A minibinder against the UPF0102 protein GX148_01630

An isoleucine sits on a helix of our target, a greasy side chain with a lysine on either side. The target is the UPF0102 protein GX148_01630 from Clostridia, and facing it is a minibinder of 86 residues. Every structure and every effect on binding described here comes from computational prediction, not from the bench.

The target sequence: MNNSTFGRAGEEKAAAFLKIKGYKIIAVNYSSSGGEIDIVAFKRGTLSFTEVKSRSGDGFGLPHEAVDQAKQAKIKKAADGFLREQAAENKIPVYSKLLKRNIYRRIKKRRFDIVEVHMTRNLEAEHINIIENAF

The starting binder: MSADVELEIAEELARSSPSGRAVQRLLRRLREASGDEVDVVVDPRRMPPDVFSEIIGELFEVIGVRADALGRYHVRLRRRRRSAAR

The predicted pose of the binder on its target:
Amino acid sequence: MNNSTFGRAGEEKAAAFLKIKGYKIIAVNYSSSGGEIDIVAFKRGTLSFTEVKSRSGDGFGLPHEAVDQAKQAKIKKAADGFLREQAAENKIPVYSKLLKRNIYRRIKKRRFDIVEVHMTRNLEAEHINIIENAF
Amino acid sequence: MSADVELEIAEELARSSPSGRAVQRLLRRLREASGDEVDVVVDPRRMPPDVFSEIIGELFEVIGVRADALGRYHVRLRRRRRSAAR
């Protein structure tokens, strides 16, 4: 299994987890202003800029690793870019499958989160959690 | 949008969806729940997370999620009160 396959699987599991928690996925692998955001998600006025941390059982039990300061800065720059590029007048379009159209939602706050995904070698999720307001 | 309209749309999706049986089972569970909280199991192979999220819509708040070793999600839902829009 190569690293790109493992990372993609982790991101897919993170997105599914967020959807189950009631988030709408706005963007994946968003690049702007020299930074990247793994997932941009929205739930009830909160816009989450989410970093995904995936690991196999080899990392089980180790302390959680923070996102280093340089990467935090790049993510925050990309988040500013996202808001400038995608959120006119503090609103974002959120597609509703039930209504088959975009519903514009007001952004009440933004949050920088981490989703940790612990996977088996078969790329099944053993444990997924979110650390809200991680930075 | 009103809860009645959301339920009607969800039922229409259930009739035309490949995951229709799973959707109908979920809707029945949600209607039959008498308390403010209800536990459901979501198998993403039978019900895509997008569809699940659309069904619960504004009627329920997800207050807990746990994945199991079979790749299913154990979801705890709390019924929202209708006195406030969000």
């Amino acid at each position: 299994m190569n690293n790109s396959t493992f990372g993609r699987a982790g991101e897919e599991k993170a997105a599914a987890f967020l959807k189950i928690k009631g988030y709408k996925i706005i963007a994946v692998n968003y690049s702007s202003s020299g930074g990247e955001i793994d997932i941009v998600a929205f739930k009830r006025g909160t816009l989450s800029f989410t970093e995904v941390k995936s690991r196999s059982g080899d990392g089980f039990g180790l302390p959680h690793e923070a996102v280093d300061q340089a990467k935090q800065a790049k993510i925050k720059k990309a988040a500013d870019g996202f808001l400038r590029e995608q959120a006119a007048e503090n609103k974002i379009p959120v597609y509703s499958k039930l209504l088959k159209r975009n519903i514009y939602r007001r952004i009440k706050k933004r949050r920088f989160d981490i989703v940790e995904v612990h996977m088996t070698r078969n790329l099944e999720a053993e444990h997924i959690n979110i650390i809200e307001n991680a930075f | 949008m009103s809860a009645d309209v959301e339920l009607e749309i969800a039922e229409e999706l259930a009739r035309s969806s490949p995951s229709g049986r799973a959707v109908q089972r979920l809707l029945r569970r949600l209607r039959e729940a008498s308390g403010d909280e209800v536990d459901v199991v979501v198998d993403p192979r039978r019900m895509p997370p997008d569809v699940f999220s659309e069904i619960i819509g504004e009627l329920f708040e997800v207050i807990g999620v746990r994945a199991d070793a079979l790749g299913r999600y154990h979801v705890r839902l709390r019924r929202r009160r209708r006195s406030a829009a969000r």

That isoleucine is target I20. At the start, the binder surrounds it with V42, V65 and Y73 from its strands and P49 and F52 from helix 3. Along the same helix, binder S53 hydrogen-bonds to the backbone of target K19, and binder E54 pairs with target K24. Each variant is made from the running best, initially this design, and compared with it. All mutations are in the binder.

We begin with S16D/G57A/G64E, which outperforms the starting design in silico by a wide margin. These positions, in a loop, helix 3 and strand 2, make no lasting target contact before or after. Elsewhere, binder A67 gains packing on target I128, and binder R80 leaves the like-charged target R44. Replacing two flexible glycines may steady the fold, but we cannot credit any single mutation. This becomes the running best.

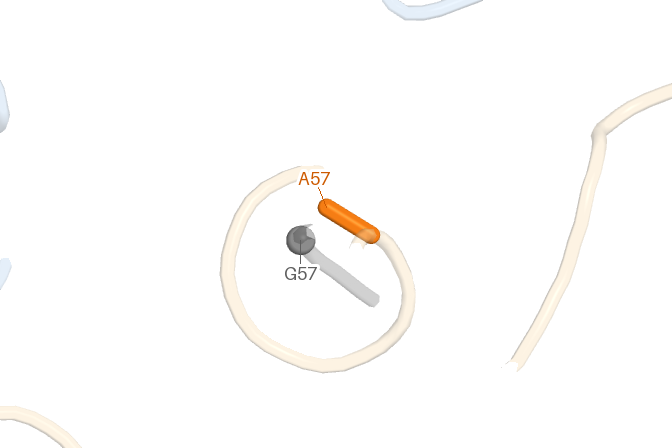
G57A, with no target residue near enough to draw; close-ups show old side chains in gray, new ones in orange and target residues in blue. Dashes in these pictures mark polar contacts in a single prediction; the text goes by what most predictions agree on, which may be fewer bonds.

E8T is predicted to be neutral. Neither glutamate nor threonine at this helix 1 position engages the target, so the charge seems dispensable. We keep the glutamate.

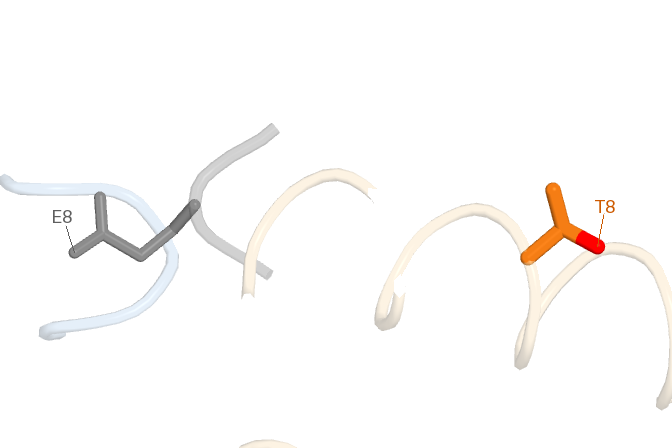
E8T, with the old binder laid onto the new pose and no target residue near enough to draw.

D4F/V42I/F52A underperforms badly in silico. Position 4, in helix 1, stays clear of the target, and in strand 1 isoleucine rests on target I20 as valine did. In helix 3, however, alanine only grazes I20 where phenylalanine packed against it. The missing ring is a plausible cause, though it is not tested alone here.

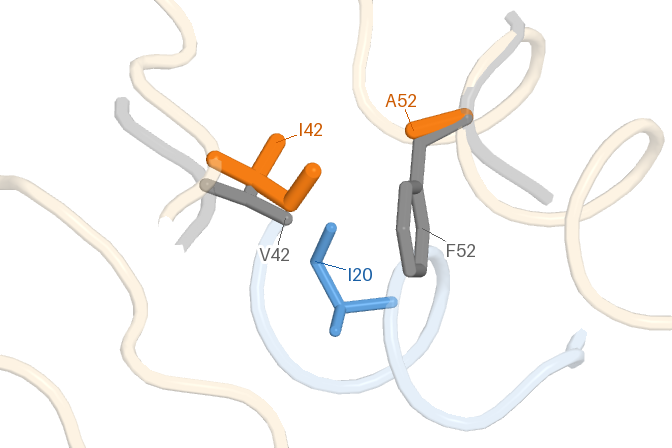
V42I and F52A beside target I20.

Y73M is predicted to be strongly deleterious. From strand 3, the tyrosine lies across target A16, F17, I20 and I128; with methionine, the binder cannot be placed reliably. A flexible chain is probably a poor substitute for a broad, rigid ring on this nonpolar patch.

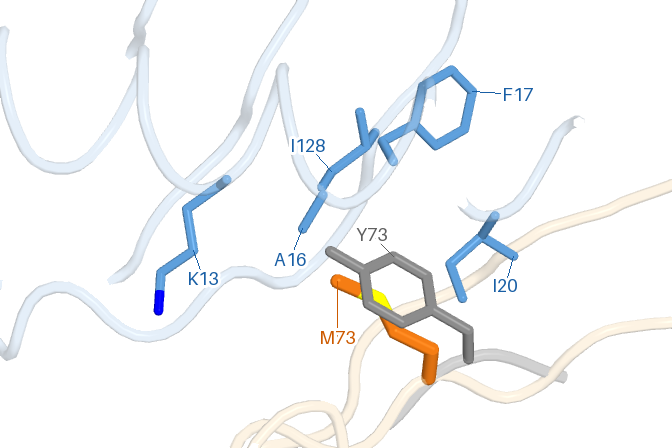
Y73M with target K13, A16, F17, I20 and I128.

V62R/A69E/Y73I also falls far behind in silico, and its placement is uncertain. Binder V62, in strand 2, packed on target K21, where arginine could meet a like charge. Binder A69, in a loop, skimmed target E124, A125 and E126, where glutamate could do the same. And the ring at 73 is gone again, which may be enough by itself.

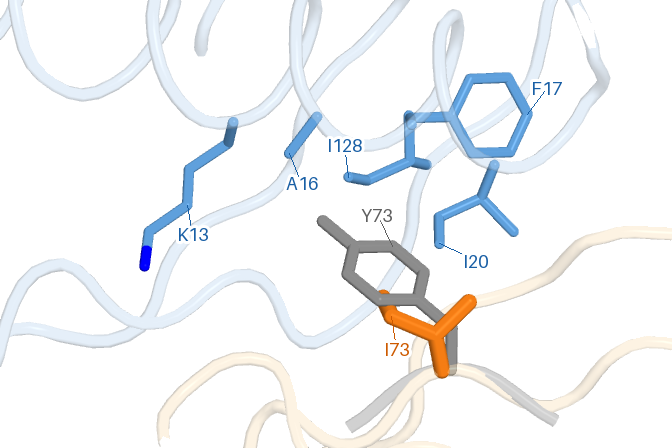
Y73I, laid onto the earlier design's pose, with target K13, A16, F17, I20 and I128.

For P49Y/D50W/A67L, the prediction is strongly deleterious. In helix 3, P49 packed on target A16, K19 and I20, and D50 on target K19 and K97; in strand 2, A67 touched target I128. With all three enlarged, no dependable complex emerges. Crowding is a reasonable guess, but we cannot say where.

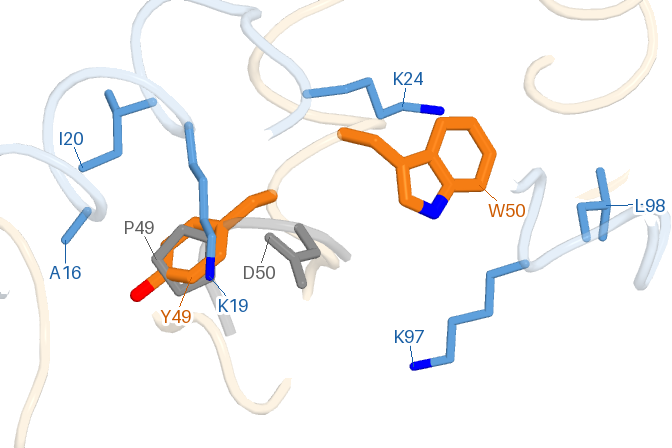
P49Y and D50W with target A16, K19, I20, K24, K97 and L98.

A69S makes no appreciable difference in silico. Serine brushes target E124, A125 and E126 as alanine did, and now T120 too. This loop at the rim appears to accept either small residue, and alanine stays.

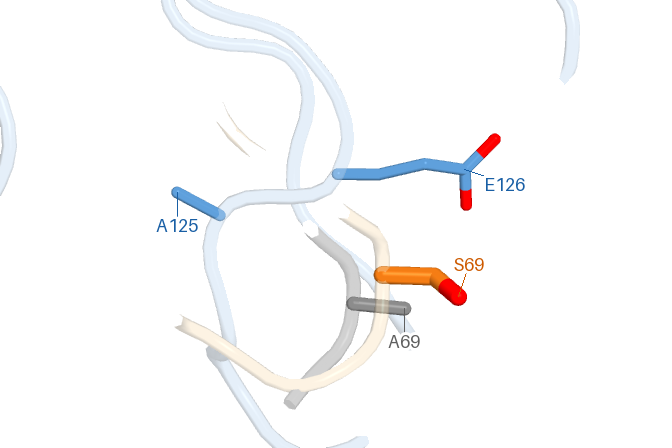
A69S beside target A125 and E126.

D50N/V62T/V75T is predicted to be highly deleterious, leaving the binding mode unresolved. It removes a negative charge beside target K19 and K97. It also puts hydroxyls where V62 packed on target K21 and where V75, in strand 3, lightly touched target I20. Either the lost charge or the added polarity could be responsible.

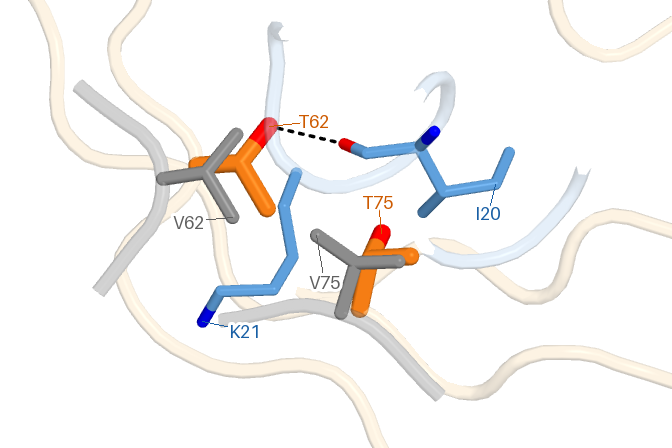
V62T and V75T with target I20 and K21.

S53V, on its own, underperforms severely in silico. The serine in helix 3 hydrogen-bonded to the backbone of target K19, and with valine the model finds no convincing arrangement. Valine has no hydroxyl and is bulkier, both likely drawbacks so close to the target's main chain.

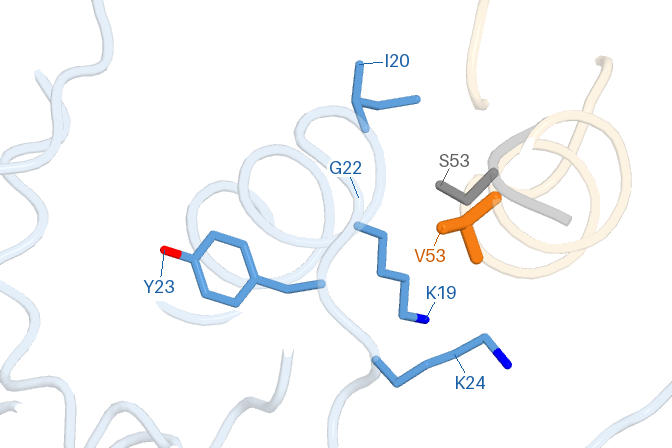
S53V with target K19, I20, G22, Y23 and K24.

D4E comes out neutral in the prediction. It lengthens an acidic side chain in helix 1, and neither form holds a contact with the target. The running best is unchanged.

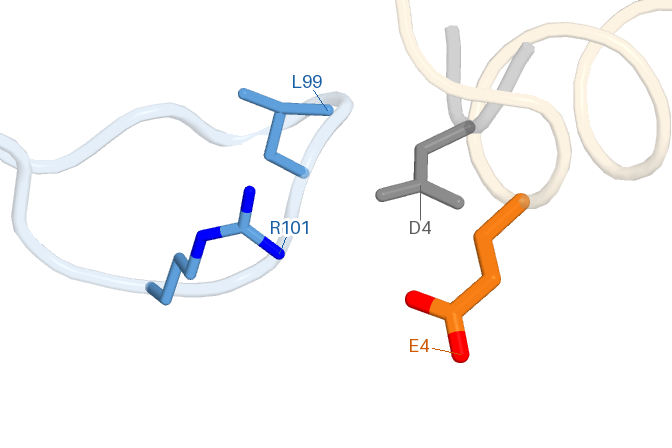
D4E with target L99 and R101.

P49G is predicted to be markedly deleterious. Proline packed on target A16, K19 and I20, whereas glycine only skims the latter two. Binder V51 and S53 pick up target K97 and G22, but binder A67 and Y73 both lose target I128. Position 49 seems to need a side chain that fills space against the target helix.

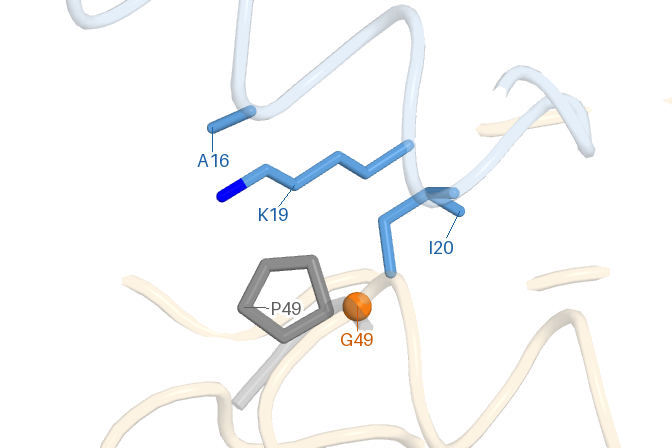
P49G with target A16, K19 and I20.

G71A adds just a methyl group, yet it underperforms heavily in silico. The glycine, in strand 3, lay lightly against target E124, and alanine loses that touch. Binder V75 gains packing on target I20, but Y73 loses target F17, A67 loses target I128, and E54 loses a hydrogen bond to target S96. Perhaps glycine permits a backbone shape that seats these strands; its own slight contact does not explain so large an effect.

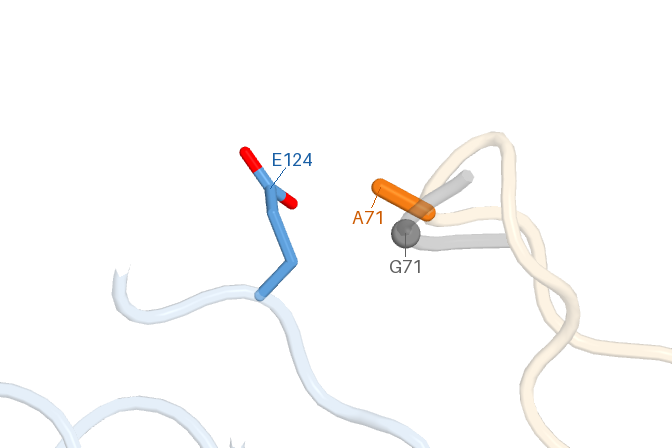
G71A beside target E124.

With E8Y/P49K/E54Q, we get a strongly deleterious prediction and no trustworthy pose. E8 had no target partner, but lysine at 49 brings positive charge toward target K19 and I20. Binder E54, in helix 3, had a salt bridge to target K24 and hydrogen bonds to target S96 and the backbone of K97 and L98. Glutamine cannot keep the salt bridge, so there are two good suspects.

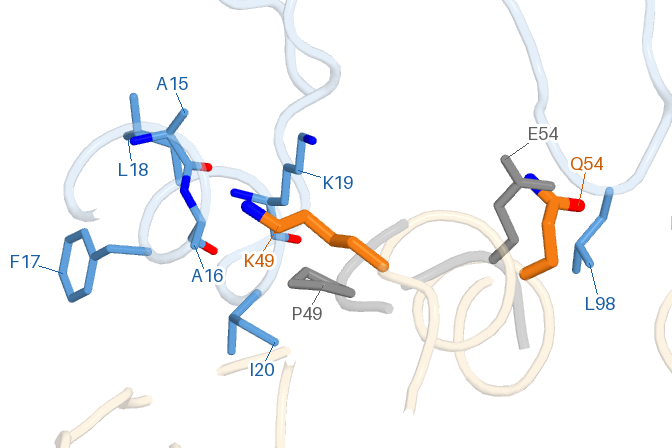
E54Q and P49K, laid onto the earlier design's pose, with target A15 through I20 and L98.

S53M greatly underperforms the running best in silico, and the binder's position becomes unclear. Like valine, methionine cannot offer serine's hydroxyl to the backbone of target K19. A branched and an unbranched replacement have now both fared poorly, which suggests a need for something small and polar.

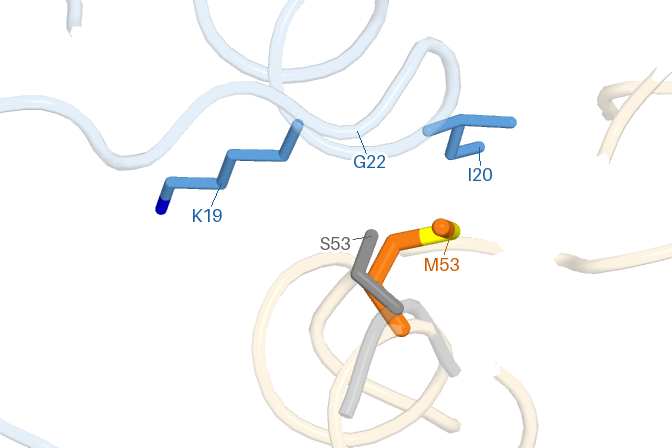
S53M with target K19, I20 and G22.

E8Y/D50N/V51P is predicted to be very deleterious, with no reliable docking. Besides changing the noncontacting E8, it again neutralizes D50 next to target K19 and K97. V51 only grazed target K97 and L98, but proline there could distort helix 3. These effects cannot be separated.

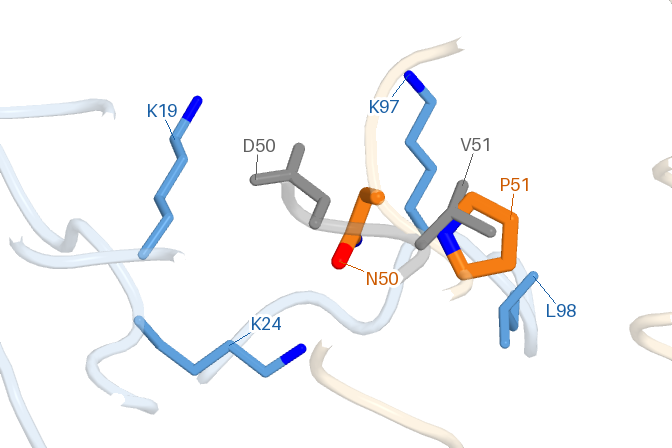
D50N and V51P, laid onto the earlier design's pose, with target K19, K24, K97 and L98.

E8L/R45Q/S53K trails far behind in silico and yields no settled complex. Binder E8 was away from the target, and the loop residue R45 only brushed target E124. Lysine at 53 replaces the serine bonded to target K19 with a long, charged chain. Given the single mutations there, it is the likeliest cause.

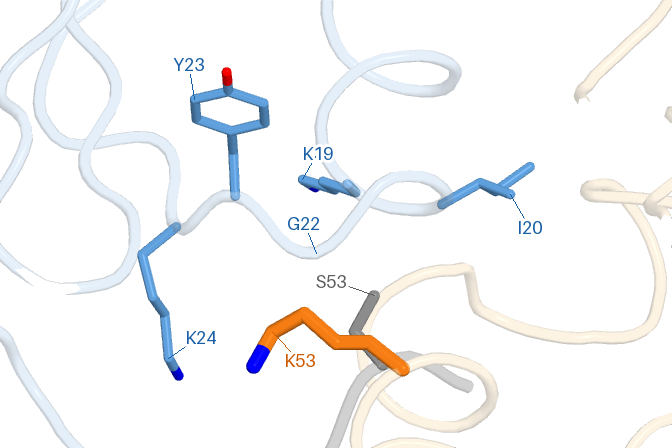
S53K with target K19, I20, G22, Y23 and K24.

P49L is predicted to be strongly beneficial. Leucine packs on the same target A16, K19 and I20 as proline, but the pose shifts. Binder S53 and V62 now pack on I20, and binder A67 reaches target K13. In exchange, V42 leaves I20, D50 leaves target K97, and E54 loses its hydrogen bond to target S96. A larger aliphatic side chain probably fills this spot better, in keeping with the poor result for glycine. This is our new running best.

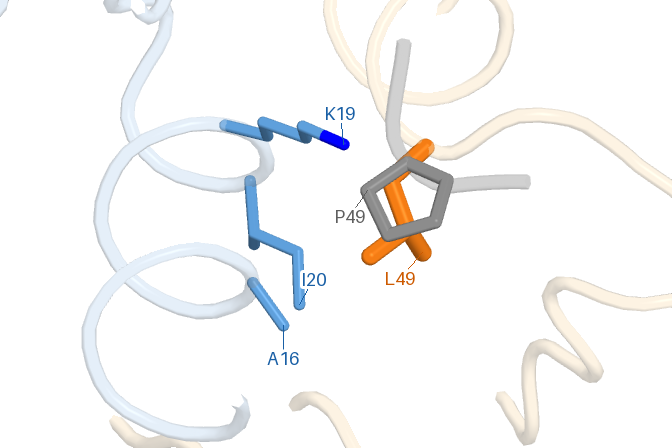
P49L with target A16, K19 and I20.

F52I underperforms that design in silico by a large margin. The phenylalanine by now only grazes target I20, and isoleucine makes no lasting contact. The pose moves again: binder D50 forms a salt bridge with target K19, and S53 packs on target K19 and G22. But S53 loses its hydrogen bond to the K19 backbone, and both S53 and V62 come off I20. The ring may therefore matter by bracing helix 3, which would also fit the variant containing F52A.

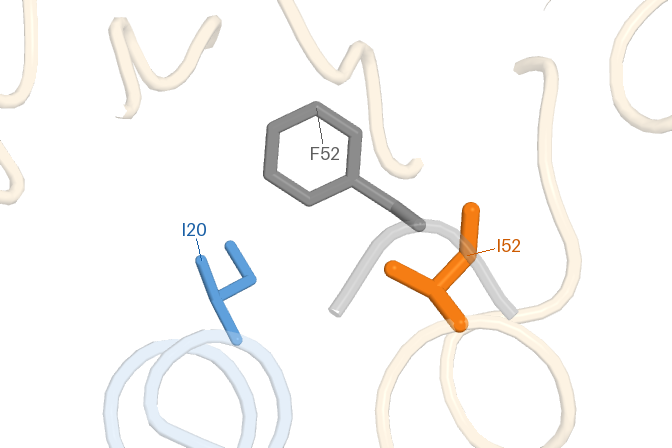
F52I beside target I20.

The best design overall carries S16D/G57A/G64E/P49L. It far outperforms the start in silico, and its interface is predicted with confidence.

Its sequence: MSADVELEIAEELARDSPSGRAVQRLLRRLREASGDEVDVVVDPRRMPLDVFSEIIAELFEVIEVRADALGRYHVRLRRRRRSAAR

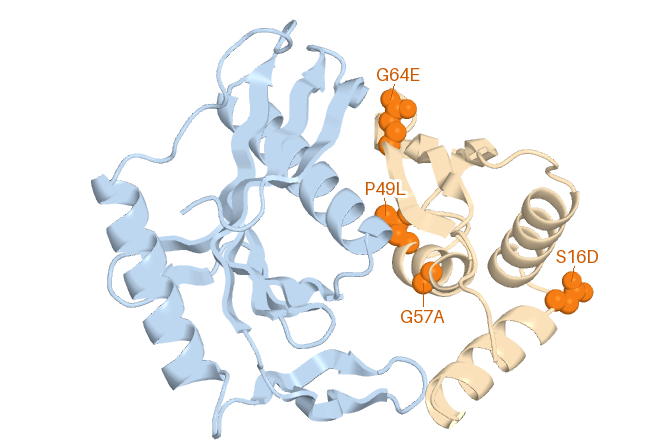
The final complex, with the target in pale blue, the binder in pale orange and side chains that differ from the start as orange spheres.

So what does this target want? Above all, the predictions favor a nonpolar cover for target I20 and its neighbors A16 and F17. That means leucine at binder position 49, the tyrosine ring at 73, and valines at 62, 65 and 75, although the valines are never tested singly. They also favor a small serine at 53, bonded to the backbone of target K19.

Around that center, the final model has acidic binder D50 and E54 paired with target K24, and binder D4 and L7 against target L98. Binder A67 makes a backbone hydrogen bond with target A125, and A69 rests on target E124. These roles are inferred mainly from contacts, since no variant of the final design probes them.

The predictions argue against enlarging binder S53 or G71, stripping the side chain from 49, or replacing the rings of Y73 and F52, even though F52 hardly meets the target. Neutralizing D50 or E54 looks risky too, though only in combined variants. Modest swaps at 4, 8 and 69 were neutral where tried, so it is the fit around target I20, and the residues that seem to support it, that the predictions reward.